Target, a PaaI family thioesterase from Parahaliea: MIDYHKEYGHLSGLERMRLFERDVEARFGMAANLGYEVASIAEGSVVYIYTPQESHINLIGGVHGGALASLLDTAMGGAAMTTLAPGERHTIVDLAVKFLRSLRQGDPDVSVEASVEHRGRRLGTVTGRILSADGKLIASGTATAMIL

Starting minibinder: MVKSEEEAIEIAKEIIKELDEKLGGVIDLDEFEVIEKKGVLYIEYTLRDPEKVKFVDLSEIDLEKAEEKGLIVHIIFRGDKVTVRLALRKEEE

Co-folded model of the target and the binder:
């Protein structure tokens, strides 16, 4: 496994995100498991597209809340990364999620949209939403990123 | 308001044409697939040179015409494919 921070930490966070998220073949771990696709990467924001997957389904055919939380965590962490200067790192230090609508296997893919609310010197706040294709809110989240 | 699938497809073609111009002519504009799933349309094109897209910022693509017609639009890259995903916006209430 390549140590991506050692290899790419000299790039801005936006450059890192654009390299990593469009190179699907290089994905591993949770990103490979979630299988989301990229719609947008810009400074302070990301949009992913997620298709419900059988491996993420609970006992009654709904997408597990943990999978939705993982998508929000990934997107919000990505949005925070896009604001990093070369050499900076970050870590998510809290995550709060609300589940508002169920998402079922067989439903159309959804968007996972995250944006930086505020970027201070040592901390940033991020918000995220999972939206159905027709714009209904499925889940929302907030997180704090610590800049290192 | 979008009146038909055919109108939505024409809007998607305009979006893809703008994208292709910004990318330098890397999309096979003459061939596409239309996929519909529960009211969501996917108009899928093939990239001749997918490596050129890995580093391009696509936030400048103009979606205003689609939004005026009540469509929610996303552009999705997957391997050698680029897809315009369209759905009619619905109110919470």
């Amino acid at each position: 496994m390549i140590d991506y921070h050692k290899e790419y930490g000299h790039l801005s966070g936006l450059e890192r995100m654009r390299l990593f998220e469009r190179d699907v073949e290089a994905r591993f771990g949770m990103a490979a498991n979630l299988g989301y696709e990229v719609a947008s990467i810009a400074e302070g924001s990301v949009v992913y597209i997620y298709t419900p997957q059988e491996s993420h389904i609970n006992l009654i055919g709904g997408v597990h809340g943990g999978a939705l939380a993982s998508l929000l965590d990934t997107a919000m962490g990505g949005a925070a990364m896009t604001t990093l200067a070369p050499g900076e790192r970050h870590t998510i230090v809290d995550l709060a999620v609300k589940f508002l609508r169920s998402l079922r296997q067989g439903d159309p893919d959804v968007s996972v949209e995250a944006s930086v609310e505020h970027r201070g010197r040592r901390l940033g706040t991020v918000t995220g939403r999972i939206l159905s294709a027709d714009g209904k809110l499925i889940a929302s989240g907030t997180a704090t990123a610590m800049i290192l | 308001m979008v009146k038909s699938e055919e109108e939505a497809i024409e809007i998607a073609k305009e979006i893809i044409k703008e994208l292709d111009e910004k990318l330098g002519g890397v999309i096979d504009l003459d061939e596409f697939e239309v996929i519909e799933k529960k009211g969501v349309l996917y108009i899928e094109y093939t990239l001749r040179d997918p490596e050129k897209v890995k580093f391009v910022d696509l936030s400048e693509i103009d979606l205003e015409k689609a939004e005026e017609k009540g469509l929610i639009v996303h552009i999705i890259f997957r391997g050698d494919k680029v897809t315009v995903r369209l759905a009619l916006r619905k109110e919470e209430e």

The site spans the target's loops at Gln105 to Asp109 and Ala133 to Lys136, neighbouring strands bearing Glu37 and Ile49, and a patch around Arg18, Glu21 and Arg22. All structures and binding effects here are computed, not measured, and may be mistaken. Residues belong to the binder unless marked as the target's.

Following p.Lys37Arg/p.Val40Asp, the binder is predicted to bind far less tightly than the starting design. Lys37 only grazes target Pro108, while Val40 rests against target Pro108 and Ala133. The variant has no reliable pose, possibly because aspartate puts a charge on that nonpolar patch.

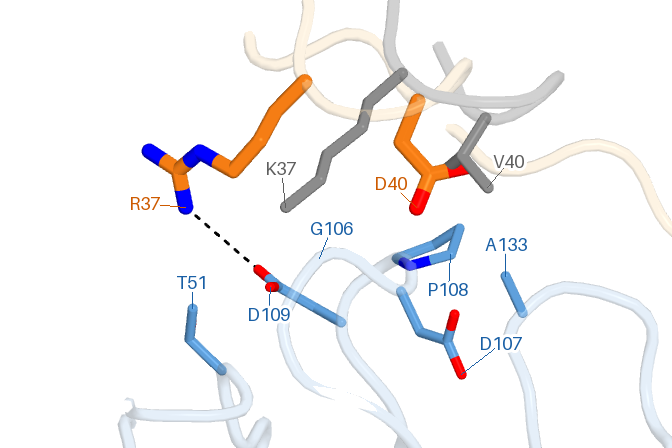
Close-up of p.Lys37Arg/p.Val40Asp near target Pro108 and Ala133, with old side chains gray, new ones orange and target residues blue. These views use one predicted model apiece and draw its polar contacts as dashes; the text counts only contacts that most of the models share.

The p.Tyr42Glu/p.Ala87Leu variant is a drop, with much worse predicted binding. Tyr42 hydrogen-bonds to target Asp109, and Ala87 sits against target Ala133. No convincing complex emerges after the swaps: glutamate may repel the aspartate, and leucine may need more room than alanine leaves.

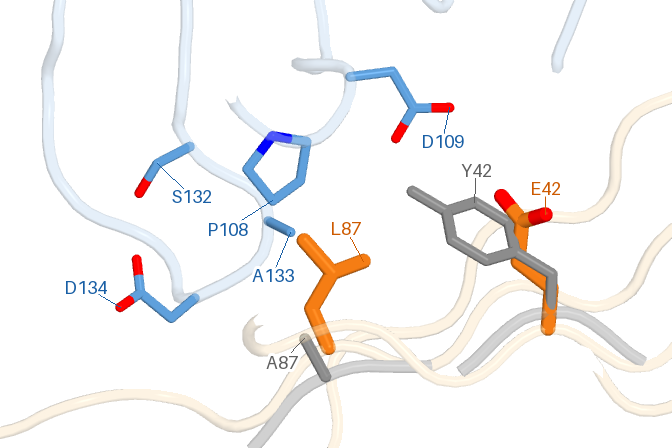
p.Tyr42Glu/p.Ala87Leu overlaid on the earlier pose, near target Asp109 and Ala133.

If I had to sum up the prediction for p.His74Gln/p.Arg85Gln in a word, it'd be better. Gln74 keeps the histidine's contact with target Ile49 but not Ser111. Gln85 still hydrogen-bonds to the backbone of target Asp109, without the arginine's salt bridge, so a neutral donor seems sufficient. Elsewhere, Tyr42 gains a bond to that backbone and Lys37 meets target Gly106 and Asp107, while Arg78 loses its salt bridge to target Glu37. This design becomes the running best.

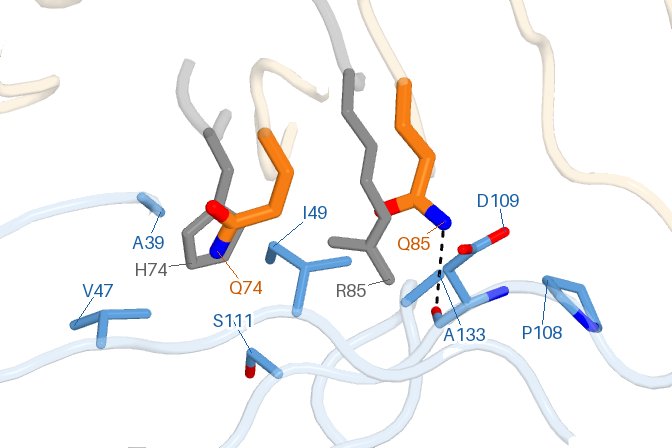
p.His74Gln/p.Arg85Gln with target Ile49, Asp109 and Ser111.

Following p.Ala87Ile/p.Glu93Met, binding is expected to be far weaker. Ala87 lies against target Ala133 and Asp134, whereas Glu93 just brushes target Arg101. The variant cannot be placed with confidence; crowding at position 87 is plausible, though the second swap may contribute.

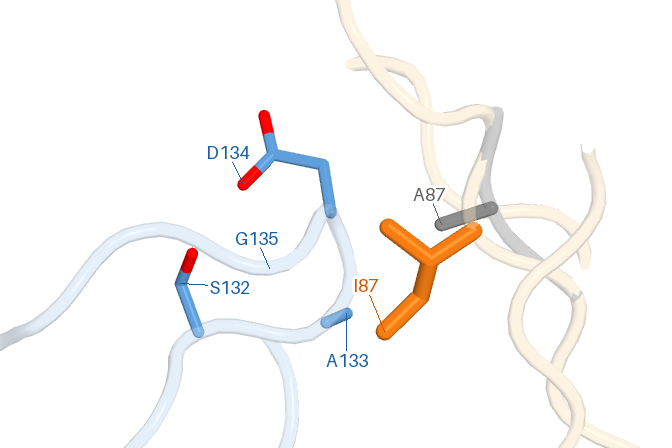
p.Ala87Ile overlaid on the earlier pose, near target Ala133 and Asp134.

The p.Val56His/p.Glu92His variant is a keeper, predicted to bind better. Val56 hardly reaches target Ala39, but His56 lies against target Arg18, where a flat ring may suit the guanidinium group. His92 gives up the glutamate's salt bridge to target Arg101, although the backbone of Glu93 now bonds to that arginine. Both swaps enter the running best.

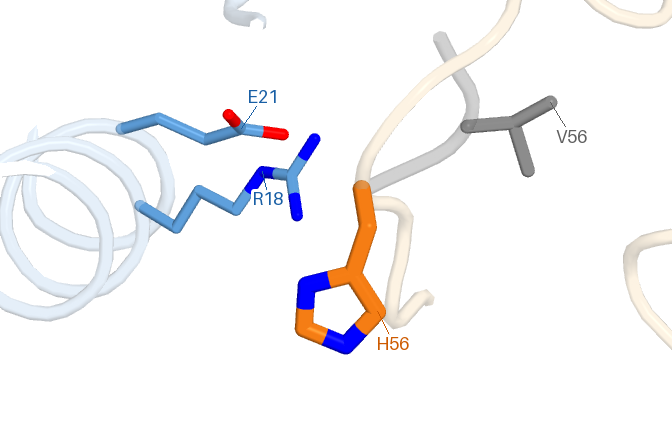
p.Val56His near target Arg18 and Glu21, with the old binder overlaid on the new pose.

In a word, the forecast for p.Lys54Trp/p.Glu93Gln is worse. Tryptophan replaces a positive charge near target Arg22 with a ring that packs against it, which looks favorable. Gln93, however, loses the backbone bond to target Arg101. That loss might outweigh the packing, but the contacts do not settle it.

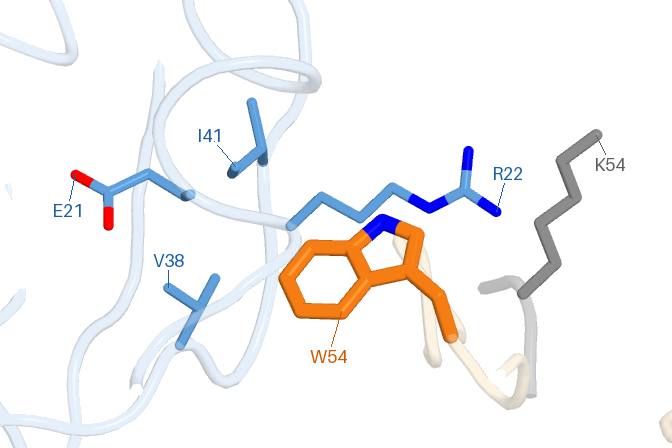
p.Lys54Trp with target Glu21 and Arg22.

Following p.His56Arg/p.Arg89Phe, the binder is modelled as binding far less tightly. His56 leans on target Arg18, and Arg89 is only at the fringe of target Asp134. The new pose is uncertain, perhaps because Arg56 would set one positive charge against another.

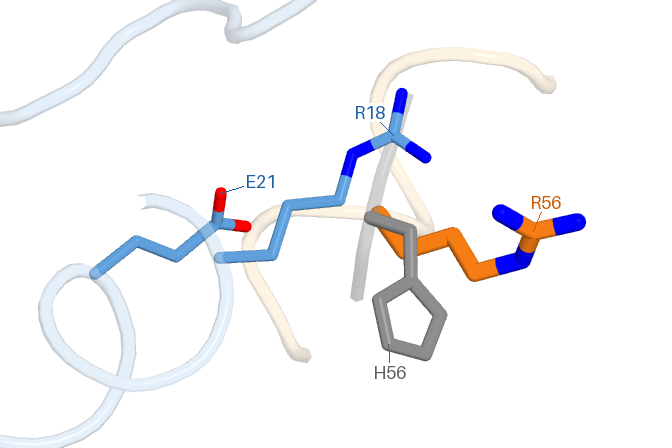
p.His56Arg overlaid on the earlier pose, near target Arg18 and Glu21.

The p.Phe55Leu/p.Lys69Arg variant is one to keep, with better predicted binding. Phe55 packs against target Glu21 alone; Leu55 also reaches target Arg22 and Val38, and its backbone hydrogen-bonds to Glu21. Target Arg22 additionally gains packing from Val53 and bonds from the backbones of Pro50 and Gly79. The smaller leucine may let this region settle closer, though I cannot exclude a role for position 69, which has no lasting target contact before or after. This is now the running best.

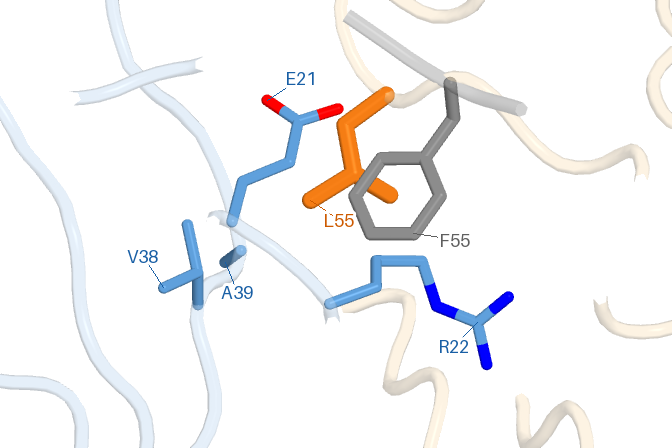
p.Phe55Leu with target Glu21, Arg22 and Val38.

Summing up p.Lys38Ile/p.Leu55Met, the computed verdict is much worse. Lys38 forms a salt bridge with target Asp107, which isoleucine cannot do, and methionine may fit the Leu55 niche less snugly. With no dependable pose, either explanation remains open.

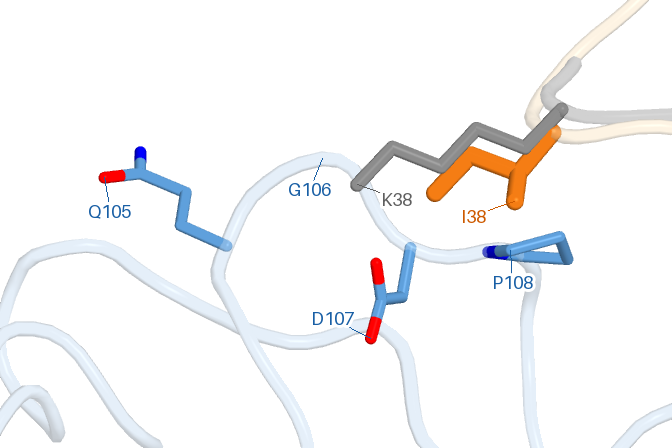
p.Lys38Ile overlaid on the earlier pose, near target Asp107 and Pro108.

Following p.Lys38Glu/p.Glu93Tyr, predicted binding falls sharply. Glu93 makes only glancing contact with target Arg101 and Lys136, while reversing the charge of Lys38 would turn attraction to target Asp107 into repulsion. That may be why the variant finds no settled position.

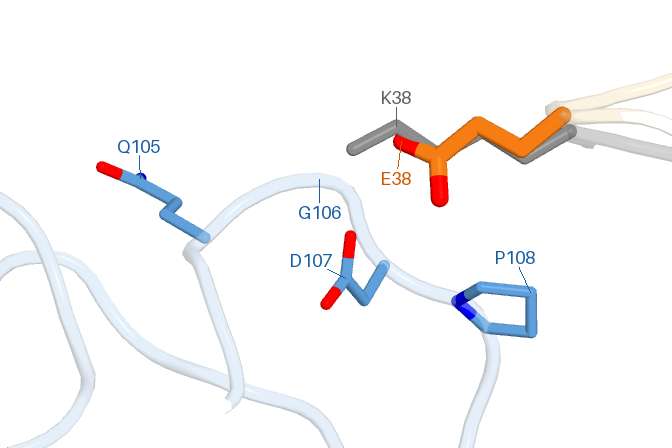
p.Lys38Glu overlaid on the earlier pose, near target Asp107 and Pro108.

The p.Val53Pro/p.Leu88Thr variant is a drop, expected to bind worse. Pro53 loses the valine's packing on target Arg22, and the backbone bonds from Pro50 to target Arg22 and Leu55 to target Glu21 also disappear. Position 88 stays marginal beside target Asp134. Proline's constrained backbone may reshape the loop.

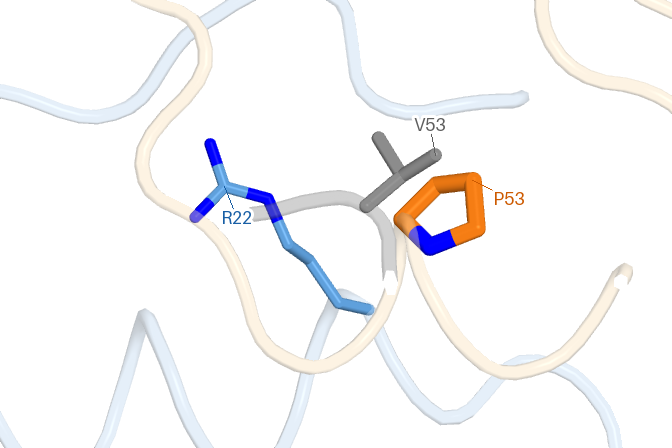
p.Val53Pro with target Arg22.

My summary of p.Leu47Ala/p.Leu55Lys is a prediction of far worse binding. Leu47 scarcely meets target Arg22, but Leu55 nestles among target Glu21, Arg22 and Val38. No trustworthy pose results. Lysine may be unwelcome beside the arginine and valine despite the nearby glutamate, and trimming Leu47 could loosen the binder itself.

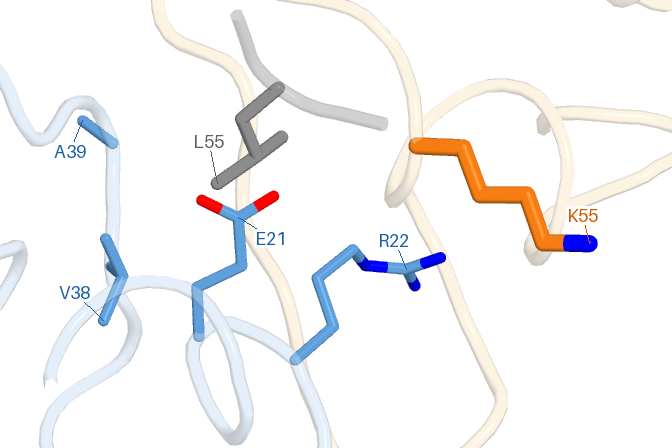
p.Leu55Lys overlaid on the earlier pose, near target Glu21, Arg22 and Val38.

Following p.Lys37Arg/p.Ala87Leu, the binder should, by the prediction, hold on far less tightly. Lys37 now lies along target Gly106, Asp107 and Pro108, and Ala87 against target Ala133 and Asp134. The complex is again poorly defined. Both swaps add bulk at close contacts, and both appear in earlier unfavorable pairs, but neither is tested alone.

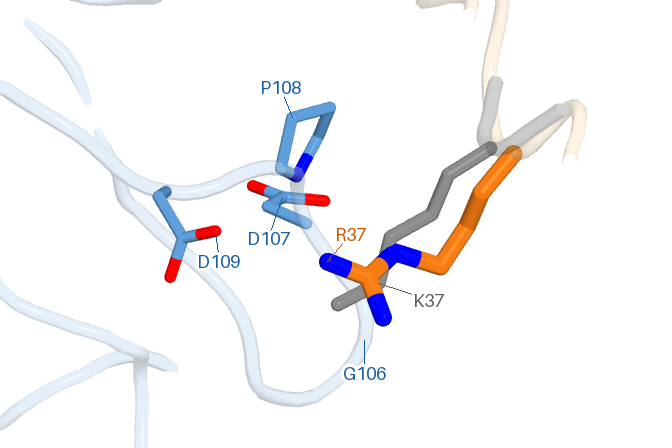
p.Lys37Arg overlaid on the earlier pose, near target Gly106, Asp107 and Pro108.

The p.Val40Ile/p.Phe77Met variant is one to discard, with much poorer modelled binding. Val40 fits against target Pro108 and Ala133, and Phe77 against target Arg22. The swaps look mild, yet leave no credible pose. The valine's space may be tight, or the arginine may favor an aromatic neighbour.

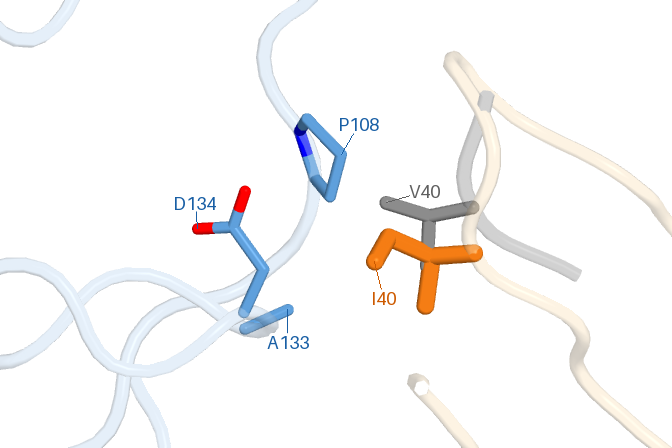
p.Val40Ile with target Pro108, Ala133 and Asp134.

For p.Pro50Asp/p.Gln85Arg, the short version of the prediction is far worse. Pro50 bonds through its backbone to target Arg22, and Gln85 to the backbone of target Asp109. The variant has no clear placement, although both new charges look complementary. Arg85 is compatible with the starting pose, so I suspect that proline helps shape its loop.

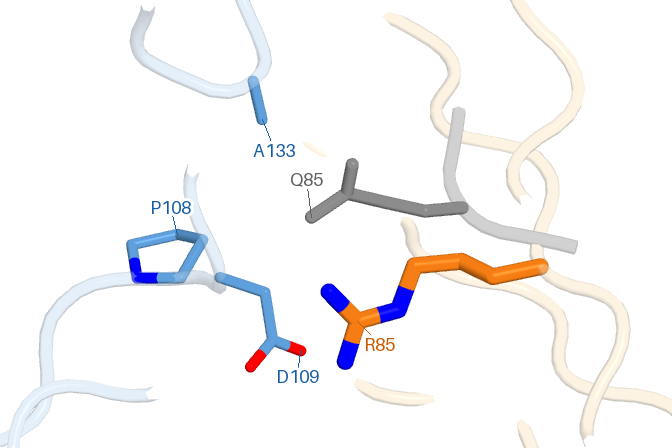
p.Gln85Arg overlaid on the earlier pose, near target Asp109 and Ala133.

Following p.Phe77Tyr/p.Glu93Arg, computed binding is far weaker. Phe77 packs on target Arg22, and Glu93 skims target Arg101 and Lys136. No firm pose remains. The added hydroxyl may not fit, or Arg93 may be repelled by those positive residues.

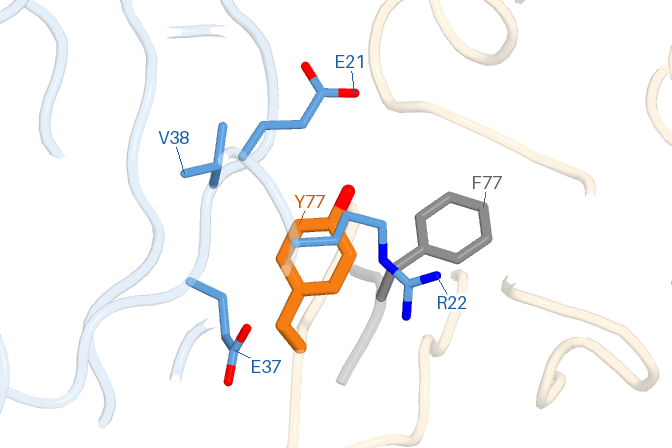
p.Phe77Tyr overlaid on the earlier pose, near target Glu21, Arg22 and Val38.

The p.Lys37Trp/p.Gln85Leu variant is a drop, predicted to bind much worse. Tryptophan would crowd the place where Lys37 follows target Gly106 to Pro108, and leucine's side chain cannot supply the glutamine's hydrogen bond to target Asp109. Either could explain why the variant lacks a reliable pose.

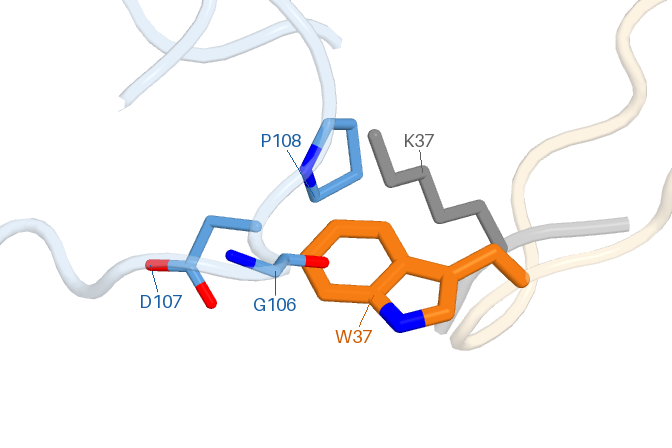
p.Lys37Trp overlaid on the earlier pose, near target Gly106, Asp107 and Pro108.

The overall best carries p.Phe55Leu/p.Val56His/p.Lys69Arg/p.His74Gln/p.Arg85Gln/p.Glu92His. It is predicted to bind far better than the start, with a confidently modelled interface.

Final sequence: MVKSEEEAIEIAKEIIKELDEKLGGVIDLDEFEVIEKKGVLYIEYTLRDPEKVKLHDLSEIDLEKAEERGLIVQIIFRGDKVTVQLALRKEHE

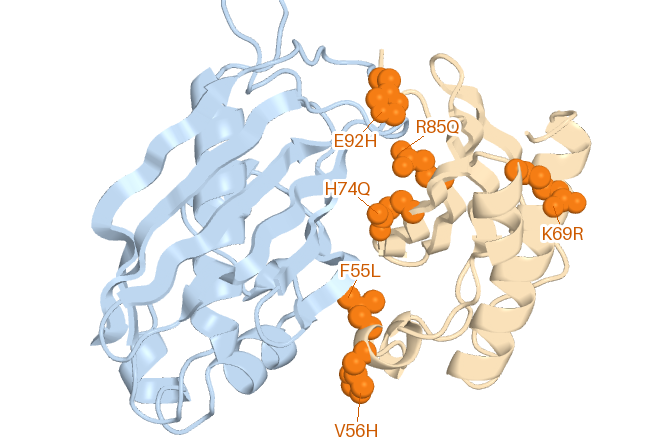
The whole final complex, with the target pale blue, the binder pale orange and side chains that differ from the start as orange spheres.

Because the swaps come in pairs, preferences at single positions are inferences. Along the target's Gly106 to Asp109 loop, the predictions favor a slender lysine at 37, a positive charge at 38, and hydrogen-bond donors at 42 and 85, with Arg78 pairing with target Asp109. Beside target Ala133 they favor small nonpolar residues, Val40 and Ala87. Gln74 and Ile76 cover target Ile49, and the backbones of Lys90 and Glu91 bond to target Asp134.

Around target Arg18, Glu21 and Arg22, the predictions favor packing and backbone bonds from Pro50, Val53, Leu55, His56, Phe77 and Gly79, with a compact aliphatic side chain at 55 and rings at 56 and 77. They argue against acidic residues at 38, 40 and 42, extra bulk at 37, 40 and 87, positive charge at 55 and 56, and moving proline out of position 50 or into position 53.